Target, a DUF1993 domain-containing protein from Pseudomonas: MSVYSVTIPCFAQMLRSLSSLLSKGETCARERGYDSQILLEARLAPDMHNLARQVQYACTQAQEAVQRLTQQPLQSLAPPENLAAAKALIERTLAVLASVDRAQVDEGAERQIAIALPNGITFDMTGSEYAVNWVTPQFYFHLVTAYNILRHNGVPLGKADYVQHMFAYQRQ

Starting minibinder: MSEEKEELIKELRRIRRLMVKNTKWFRKKMRKKIESGESSEEELEKDFKEFLLQMGRFASRFRRYAAMLAAQ

Predicted complex (target, then binder):
Amino acid sequence: MSVYSVTIPCFAQMLRSLSSLLSKGETCARERGYDSQILLEARLAPDMHNLARQVQYACTQAQEAVQRLTQQPLQSLAPPENLAAAKALIERTLAVLASVDRAQVDEGAERQIAIALPNGITFDMTGSEYAVNWVTPQFYFHLVTAYNILRHNGVPLGKADYVQHMFAYQRQ
Amino acid sequence: MSEEKEELIKELRRIRRLMVKNTKWFRKKMRKKIESGESSEEELEKDFKEFLLQMGRFASRFRRYAAMLAAQ
Repeated sequence: MSVYSVTIPCFAQMLRSLSSLLSKGETCARERGYDSQILLEARLAPDMHNLARQVQYACTQAQEAVQRLTQQPLQSLAPPENLAAAKALIERTLAVLASVDRAQVDEGAERQIAIALPNGITFDMTGSEYAVNWVTPQFYFHLVTAYNILRHNGVPLGKADYVQHMFAYQRQ
Repeated sequence: MSEEKEELIKELRRIRRLMVKNTKWFRKKMRKKIESGESSEEELEKDFKEFLLQMGRFASRFRRYAAMLAAQ
């Protein structure tokens, strides 16, 4: 299995969906007469990260997949200050995903990767283990949480909005 | 005031604001639809049911966070 095929294009398609979800949130806020900052600062629970941070972390995971699998330095991302900045961050992340090809990413499959947590715990894994067991669950956790924050706060979303790319497979 | 208590208060304010804004919006939307005559009775009932479900979700979350705040 290609590490590229289960990360890069998958993350790209889901980030495009996330950008569309944010646009629906912006439209919802405008139509209902509230500041879209309410959505950006909203969270599912008091001890969970808000929408701005969920977008930041989804983009961070996608960007780090490129950086780690192709031996580039890790670069931090700042949380977006508004929905326009959130969509701009997604666009920059899509450009990062587009900057690598299959061969570059797949060369990282057997490479040793260290995941260092702020609490001092470090996980050592191959690029293949990282792709399947770390970055993919982390990316989708933040993606799904962003969807849920928007829907939980009244944005008219359904599962079709989350998987809009599935219409490419629609039986004719 | 603890960081957790401050965040709960912020969330309660956000929920209140969303409930007020969505209620005002929905009232205006329904008035326009009824006056125009463009919507069937079934469509109006569906809209109202969806609005009530969303307000119920806001109210449930508000009650939970208010209870958490009171326990501190």

All structures and binding effects here are computed predictions, not measurements.

## Mutant 1

Phe58→His, in the binder's second helix, is predicted to weaken binding. Phe58 rests against target Asn153, whereas the mutant cannot be placed reliably on the target. The smaller, more polar ring may cover this helical site less well.

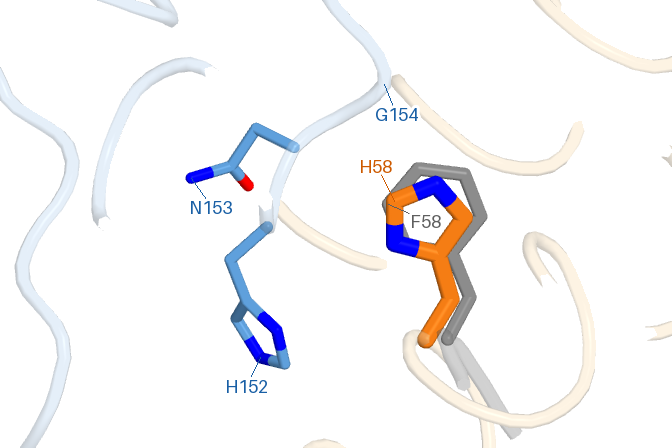
Phe58→His near target His152, Asn153 and Gly154, with the old side chain gray, the new one orange and target residues blue. These views use one predicted model apiece and draw its polar contacts as dashes; the text goes by what most predictions agree on, which may be fewer bonds.

## Mutant 2

Phe58→Met also lowers predicted affinity, and leaves the binding geometry uncertain. Methionine is hydrophobic but flexible, so the contact with target Asn153 may need a broad, rigid ring.

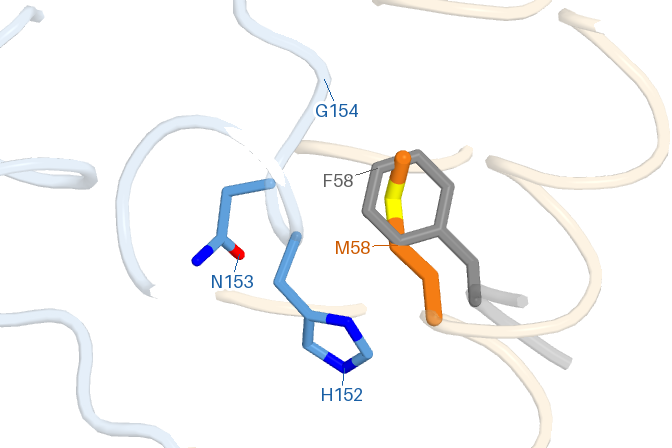
Phe58→Met near target His152, Asn153 and Gly154.

## Mutant 3

Glu11→Asp in the first helix and Arg57→Ile in the second give a large predicted gain. The shorter Asp11 keeps the salt bridge to target Arg43, and Ile57 grazes target His152, where arginine had no stable contact. Binder Arg14 reaches target Ile38 and no longer sits close to the like-charged Arg43, while binder Glu7 loses its salt bridge to that arginine. Reduced repulsion may help, but neither substitution can be credited alone. This becomes the running best.

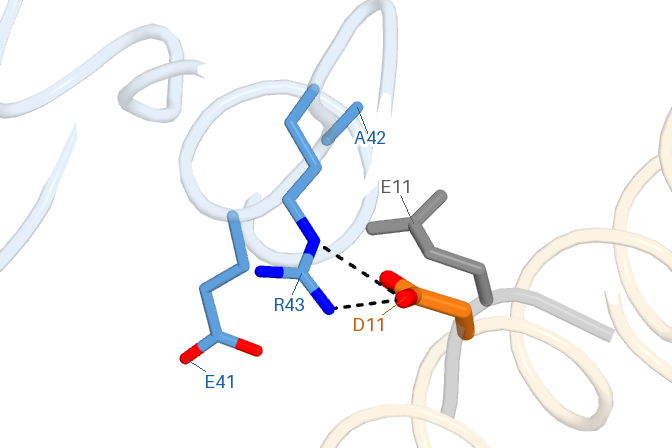
Glu11→Asp near target Glu41, Ala42 and Arg43.

## Mutant 4

Glu7→Arg, early in the first helix, brings a predicted loss. Glu7 only brushes target Arg43; its replacement puts another positive charge nearby, probably causing repulsion. Binder Arg14 also loses contact with target Ile38.

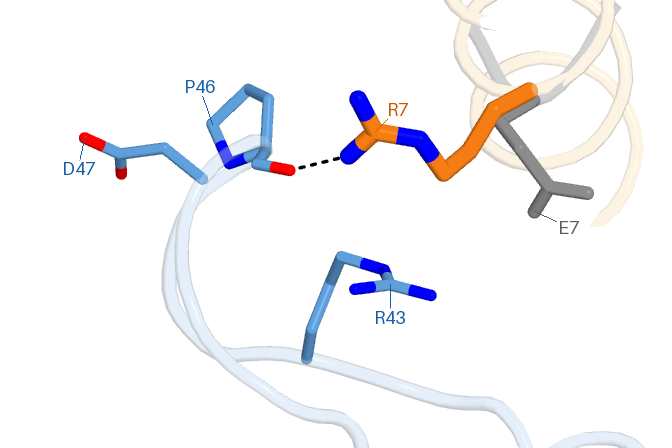
Glu7→Arg near target Arg43, Pro46 and Asp47.

## Mutant 5

With Phe58→Asn and Tyr65→Leu, both in the second helix, predicted affinity is much lower. The rings that lay against target Asn153 and Pro46, respectively, are gone, and no dependable binding arrangement emerges. Lost aromatic surface is a plausible cause, though each substitution's share is unknown.

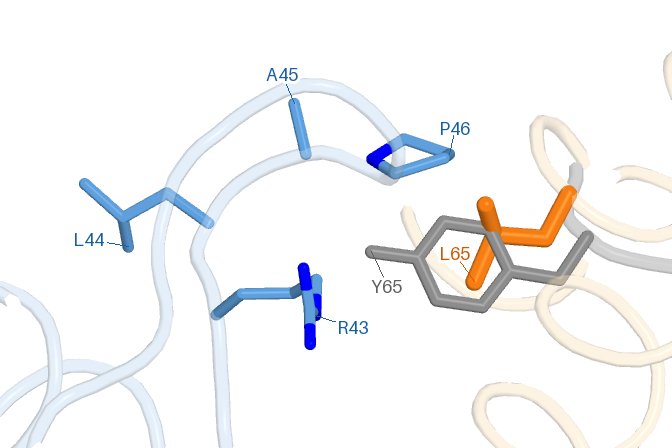
Tyr65→Leu near target Arg43, Leu44, Ala45 and Pro46.

## Mutant 6

Leu18→Gln and Ile57→Val are predicted to weaken binding greatly, with the mutant's position on the target unresolved. Leu18, in the first helix, nestles against target Tyr34, Ile38 and Asn153, while Ile57 only skims His152. A polar amide on that largely hydrophobic patch is the likelier problem, but it is not tested alone.

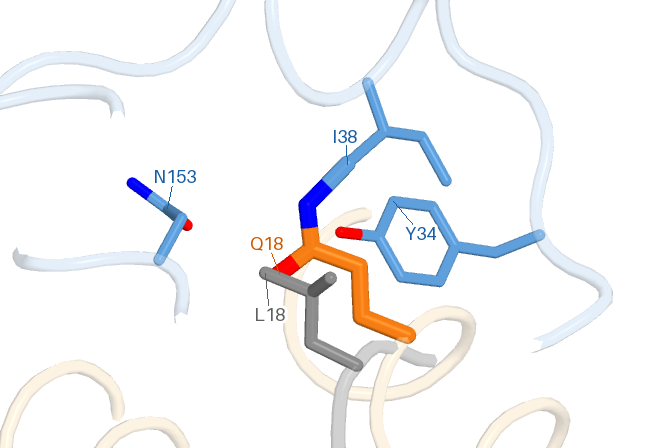
Leu18→Gln near target Tyr34, Ile38 and Asn153.

## Mutant 7

Phe58→Trp leaves predicted affinity about the same. Tryptophan preserves the contact with target Asn153 and adds a hydrogen bond to it, without evident benefit. This fits a preference for a large aromatic ring here. The running best keeps Phe58.

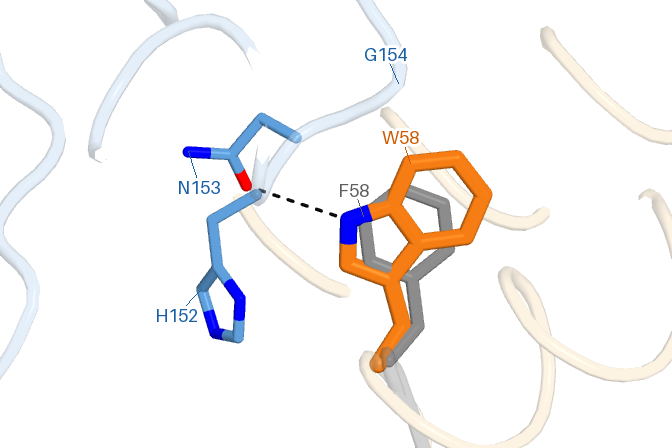
Phe58→Trp near target His152, Asn153 and Gly154.

## Mutant 8

Arg64→Gln, in the second helix, makes little difference to predicted binding and is not kept. Neither side chain holds a lasting target contact. Binder Arg61 loses its hydrogen bond to target Asn153, apparently at little cost.

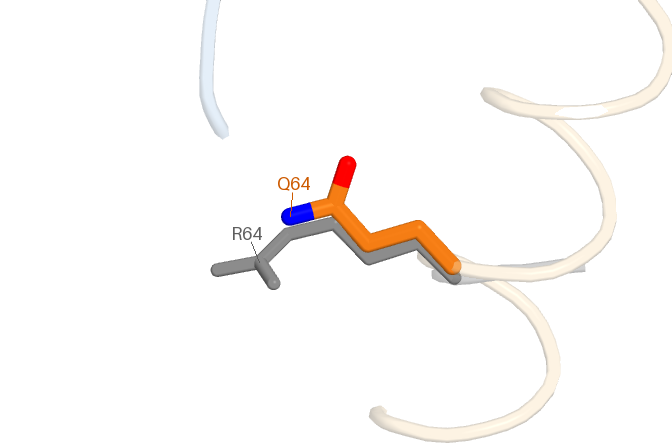
Arg64→Gln, with no target residue close enough to draw.

## Mutant 9

Glu7→Gln is roughly neutral for predicted affinity, so Glu7 stays. Glutamine lies more fully against target Arg43 than glutamate does. The negative charge thus seems dispensable, although a positive one is disfavored.

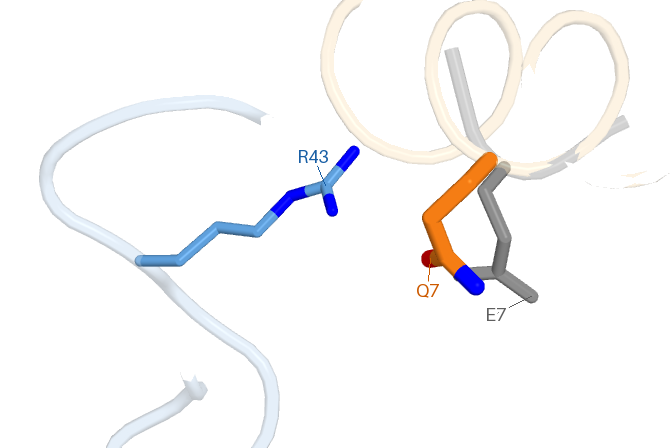
Glu7→Gln near target Arg43.

## Mutant 10

Lys21→Ala, in the first helix, is predicted to strengthen binding. Lysine touches the target's Gly33–Tyr34 loop and hydrogen-bonds to the Gly33 backbone; alanine keeps only the Tyr34 contact. Fewer contacts do not readily explain a gain. Alanine may stabilize the helix or remove a charge repelled by nearby target Arg32. This is the new running best.

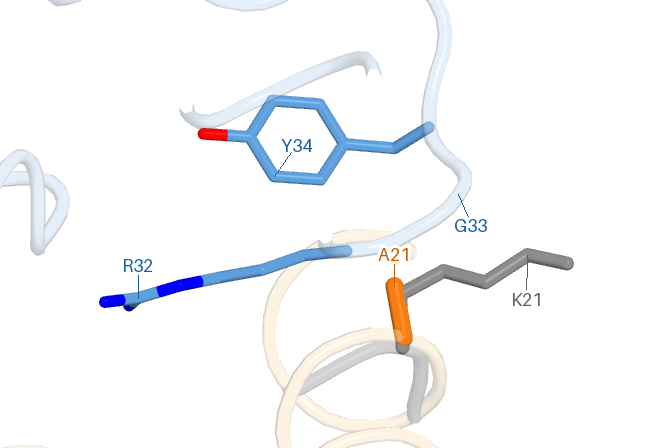
Lys21→Ala near target Arg32, Gly33 and Tyr34.

## Mutant 11

Ala21→His with neighboring Asn22→Asp produces a predicted loss. His21 retains the contact with target Tyr34, touches Gly33 and hydrogen-bonds to the backbone of Arg32 and Gly33. Asp22 replaces asparagine's hydrogen bond to target Arg32 with a salt bridge. These favorable-looking contacts do not explain the result, though it is consistent with position 21 preferring a small residue.

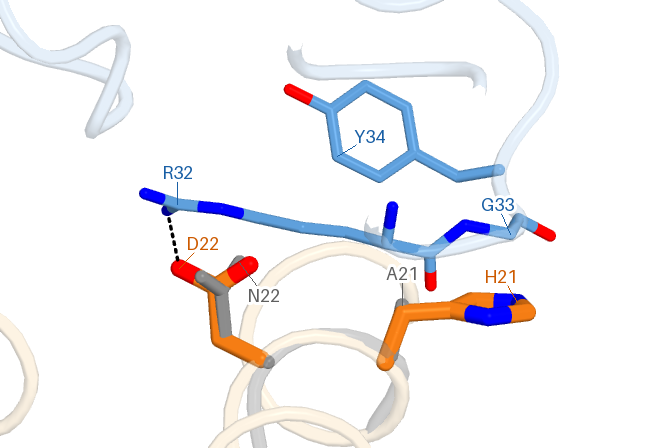
Ala21→His and Asn22→Asp near target Arg32, Gly33 and Tyr34.

## Mutant 12

Predicted affinity falls sharply with Asp11→His and Arg14→Lys in the first helix. His11 touches target Arg43 but forfeits the salt bridge. Lys14 keeps the Ile38 contact and the salt bridge to target Glu41, but fits less closely against that glutamate. Binder Leu8 and Leu18 lose contact with target Pro46 and Asn153, respectively, while binder Gln54 gains a hydrogen bond to the Gly154 backbone. The missing charge pair may matter most, but the substitutions are not separated.

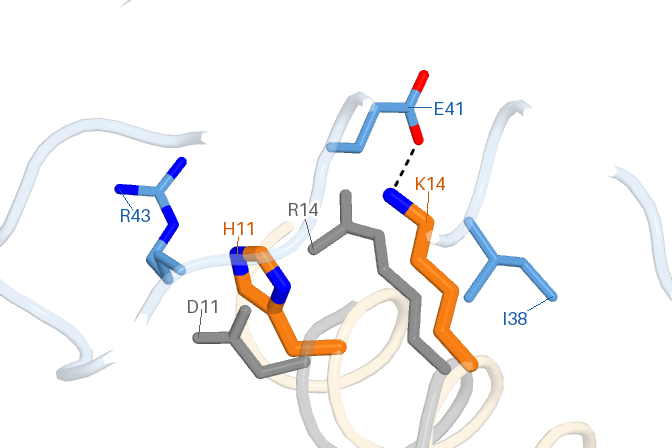
Asp11→His and Arg14→Lys near target Ile38, Glu41 and Arg43.

## Mutant 13

Phe58→Trp together with Arg61→Asp, both in the second helix, raises predicted affinity. Trp58 again adds a hydrogen bond to target Asn153. Asp61 gives up arginine's bond to Asn153 but still touches and hydrogen-bonds to target His152. Binder Ile57 settles against His152, and binder Gln54 bonds to the target's Gly154 backbone. Since Trp58 alone was neutral in an earlier background, the gain probably comes from Asp61 or the combination; the shorter side chain may let the helix sit closer. Both enter the running best.

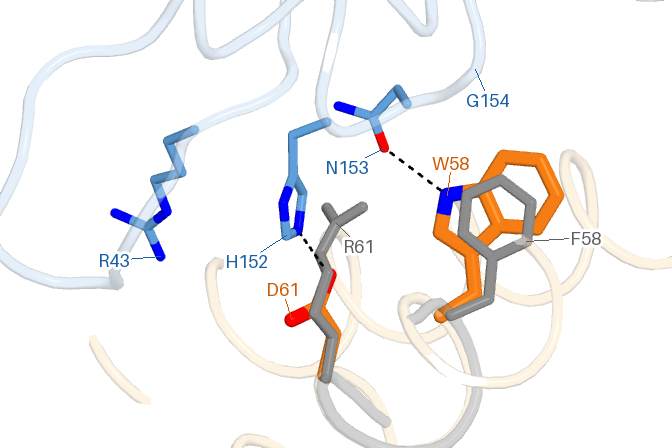
Phe58→Trp and Arg61→Asp near target Arg43, His152, Asn153 and Gly154.

## Mutant 14

Glu41→Arg and Leu52→Asn, in the binder's second helix, leave predicted binding essentially unchanged. Neither position engages the target consistently before or after, which probably explains the tolerance. They are not carried forward.

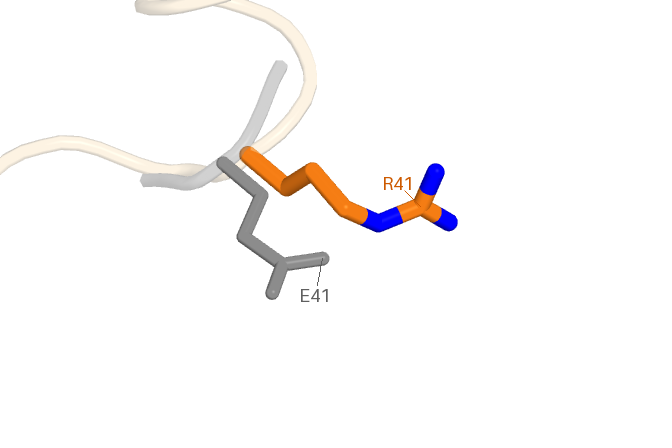
Binder Glu41→Arg, with no target residue close enough to draw.

## Mutant 15

Trp25→Asp and Asp61→Leu cause a large predicted loss, and the mutant has no well-defined placement. Trp25, in the first helix, lies against target Arg32, offering a broad ring that aspartate lacks. Leucine cannot reproduce Asp61's side-chain hydrogen bond to target His152. Either change could be responsible.

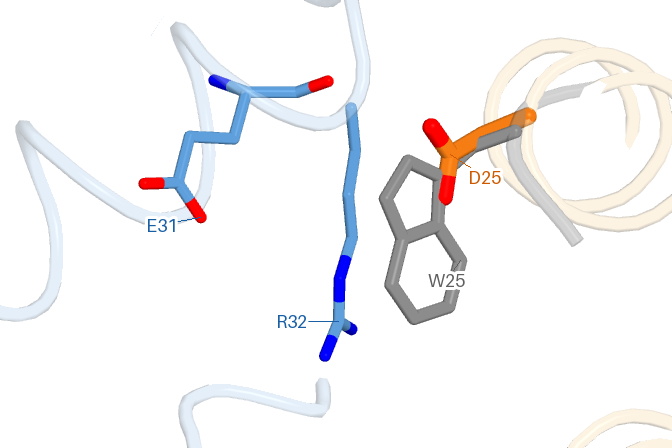
Trp25→Asp near target Glu31 and Arg32.

## What this target wants

The overall best is mutant 13, carrying Glu11→Asp, Lys21→Ala, Arg57→Ile, Phe58→Trp and Arg61→Asp. Its predicted affinity is far higher than the starting design's, and its interface is modelled with confidence.

Final sequence: MSEEKEELIKDLRRIRRLMVANTKWFRKKMRKKIESGESSEEELEKDFKEFLLQMGIWASDFRRYAAMLAAQ

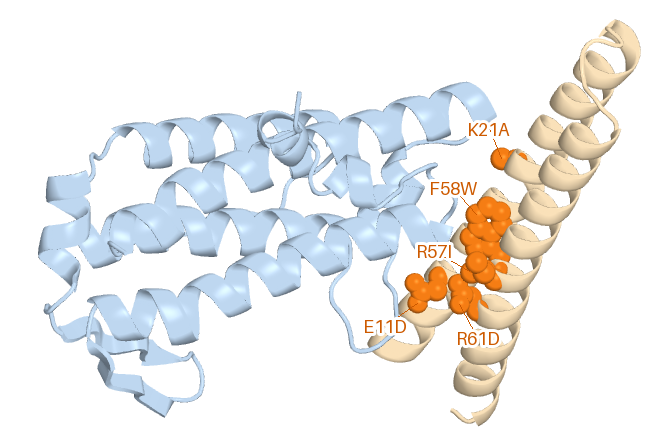
The final complex, with the target pale blue, the binder pale orange and side chains that differ from the start as orange spheres.

On the binder's first helix, the predictions favor an acid at 11 facing target Arg43, arginine at 14 facing Glu41, and a hydrophobic residue at 18 against Tyr34 and Ile38. Position 21 does best with small alanine beside Tyr34, while Asn22 and aromatic Trp25 engage target Arg32.

On the second helix, they favor a large aromatic at 58 against target Asn153, with isoleucine at 57 and aspartate at 61 meeting His152. Binder Tyr65, Leu8 and Met68 cover target Pro46. Only the preferences at 7, 21 and 58 rest on single substitutions at the interface; the others are inferred from paired changes or contacts.

The predictions argue against a positive charge at binder position 7, smaller or flexible replacements at 58, and polar residues in place of Leu18 or Trp25. Extra hydrogen bonds and salt bridges do not by themselves ensure higher predicted affinity.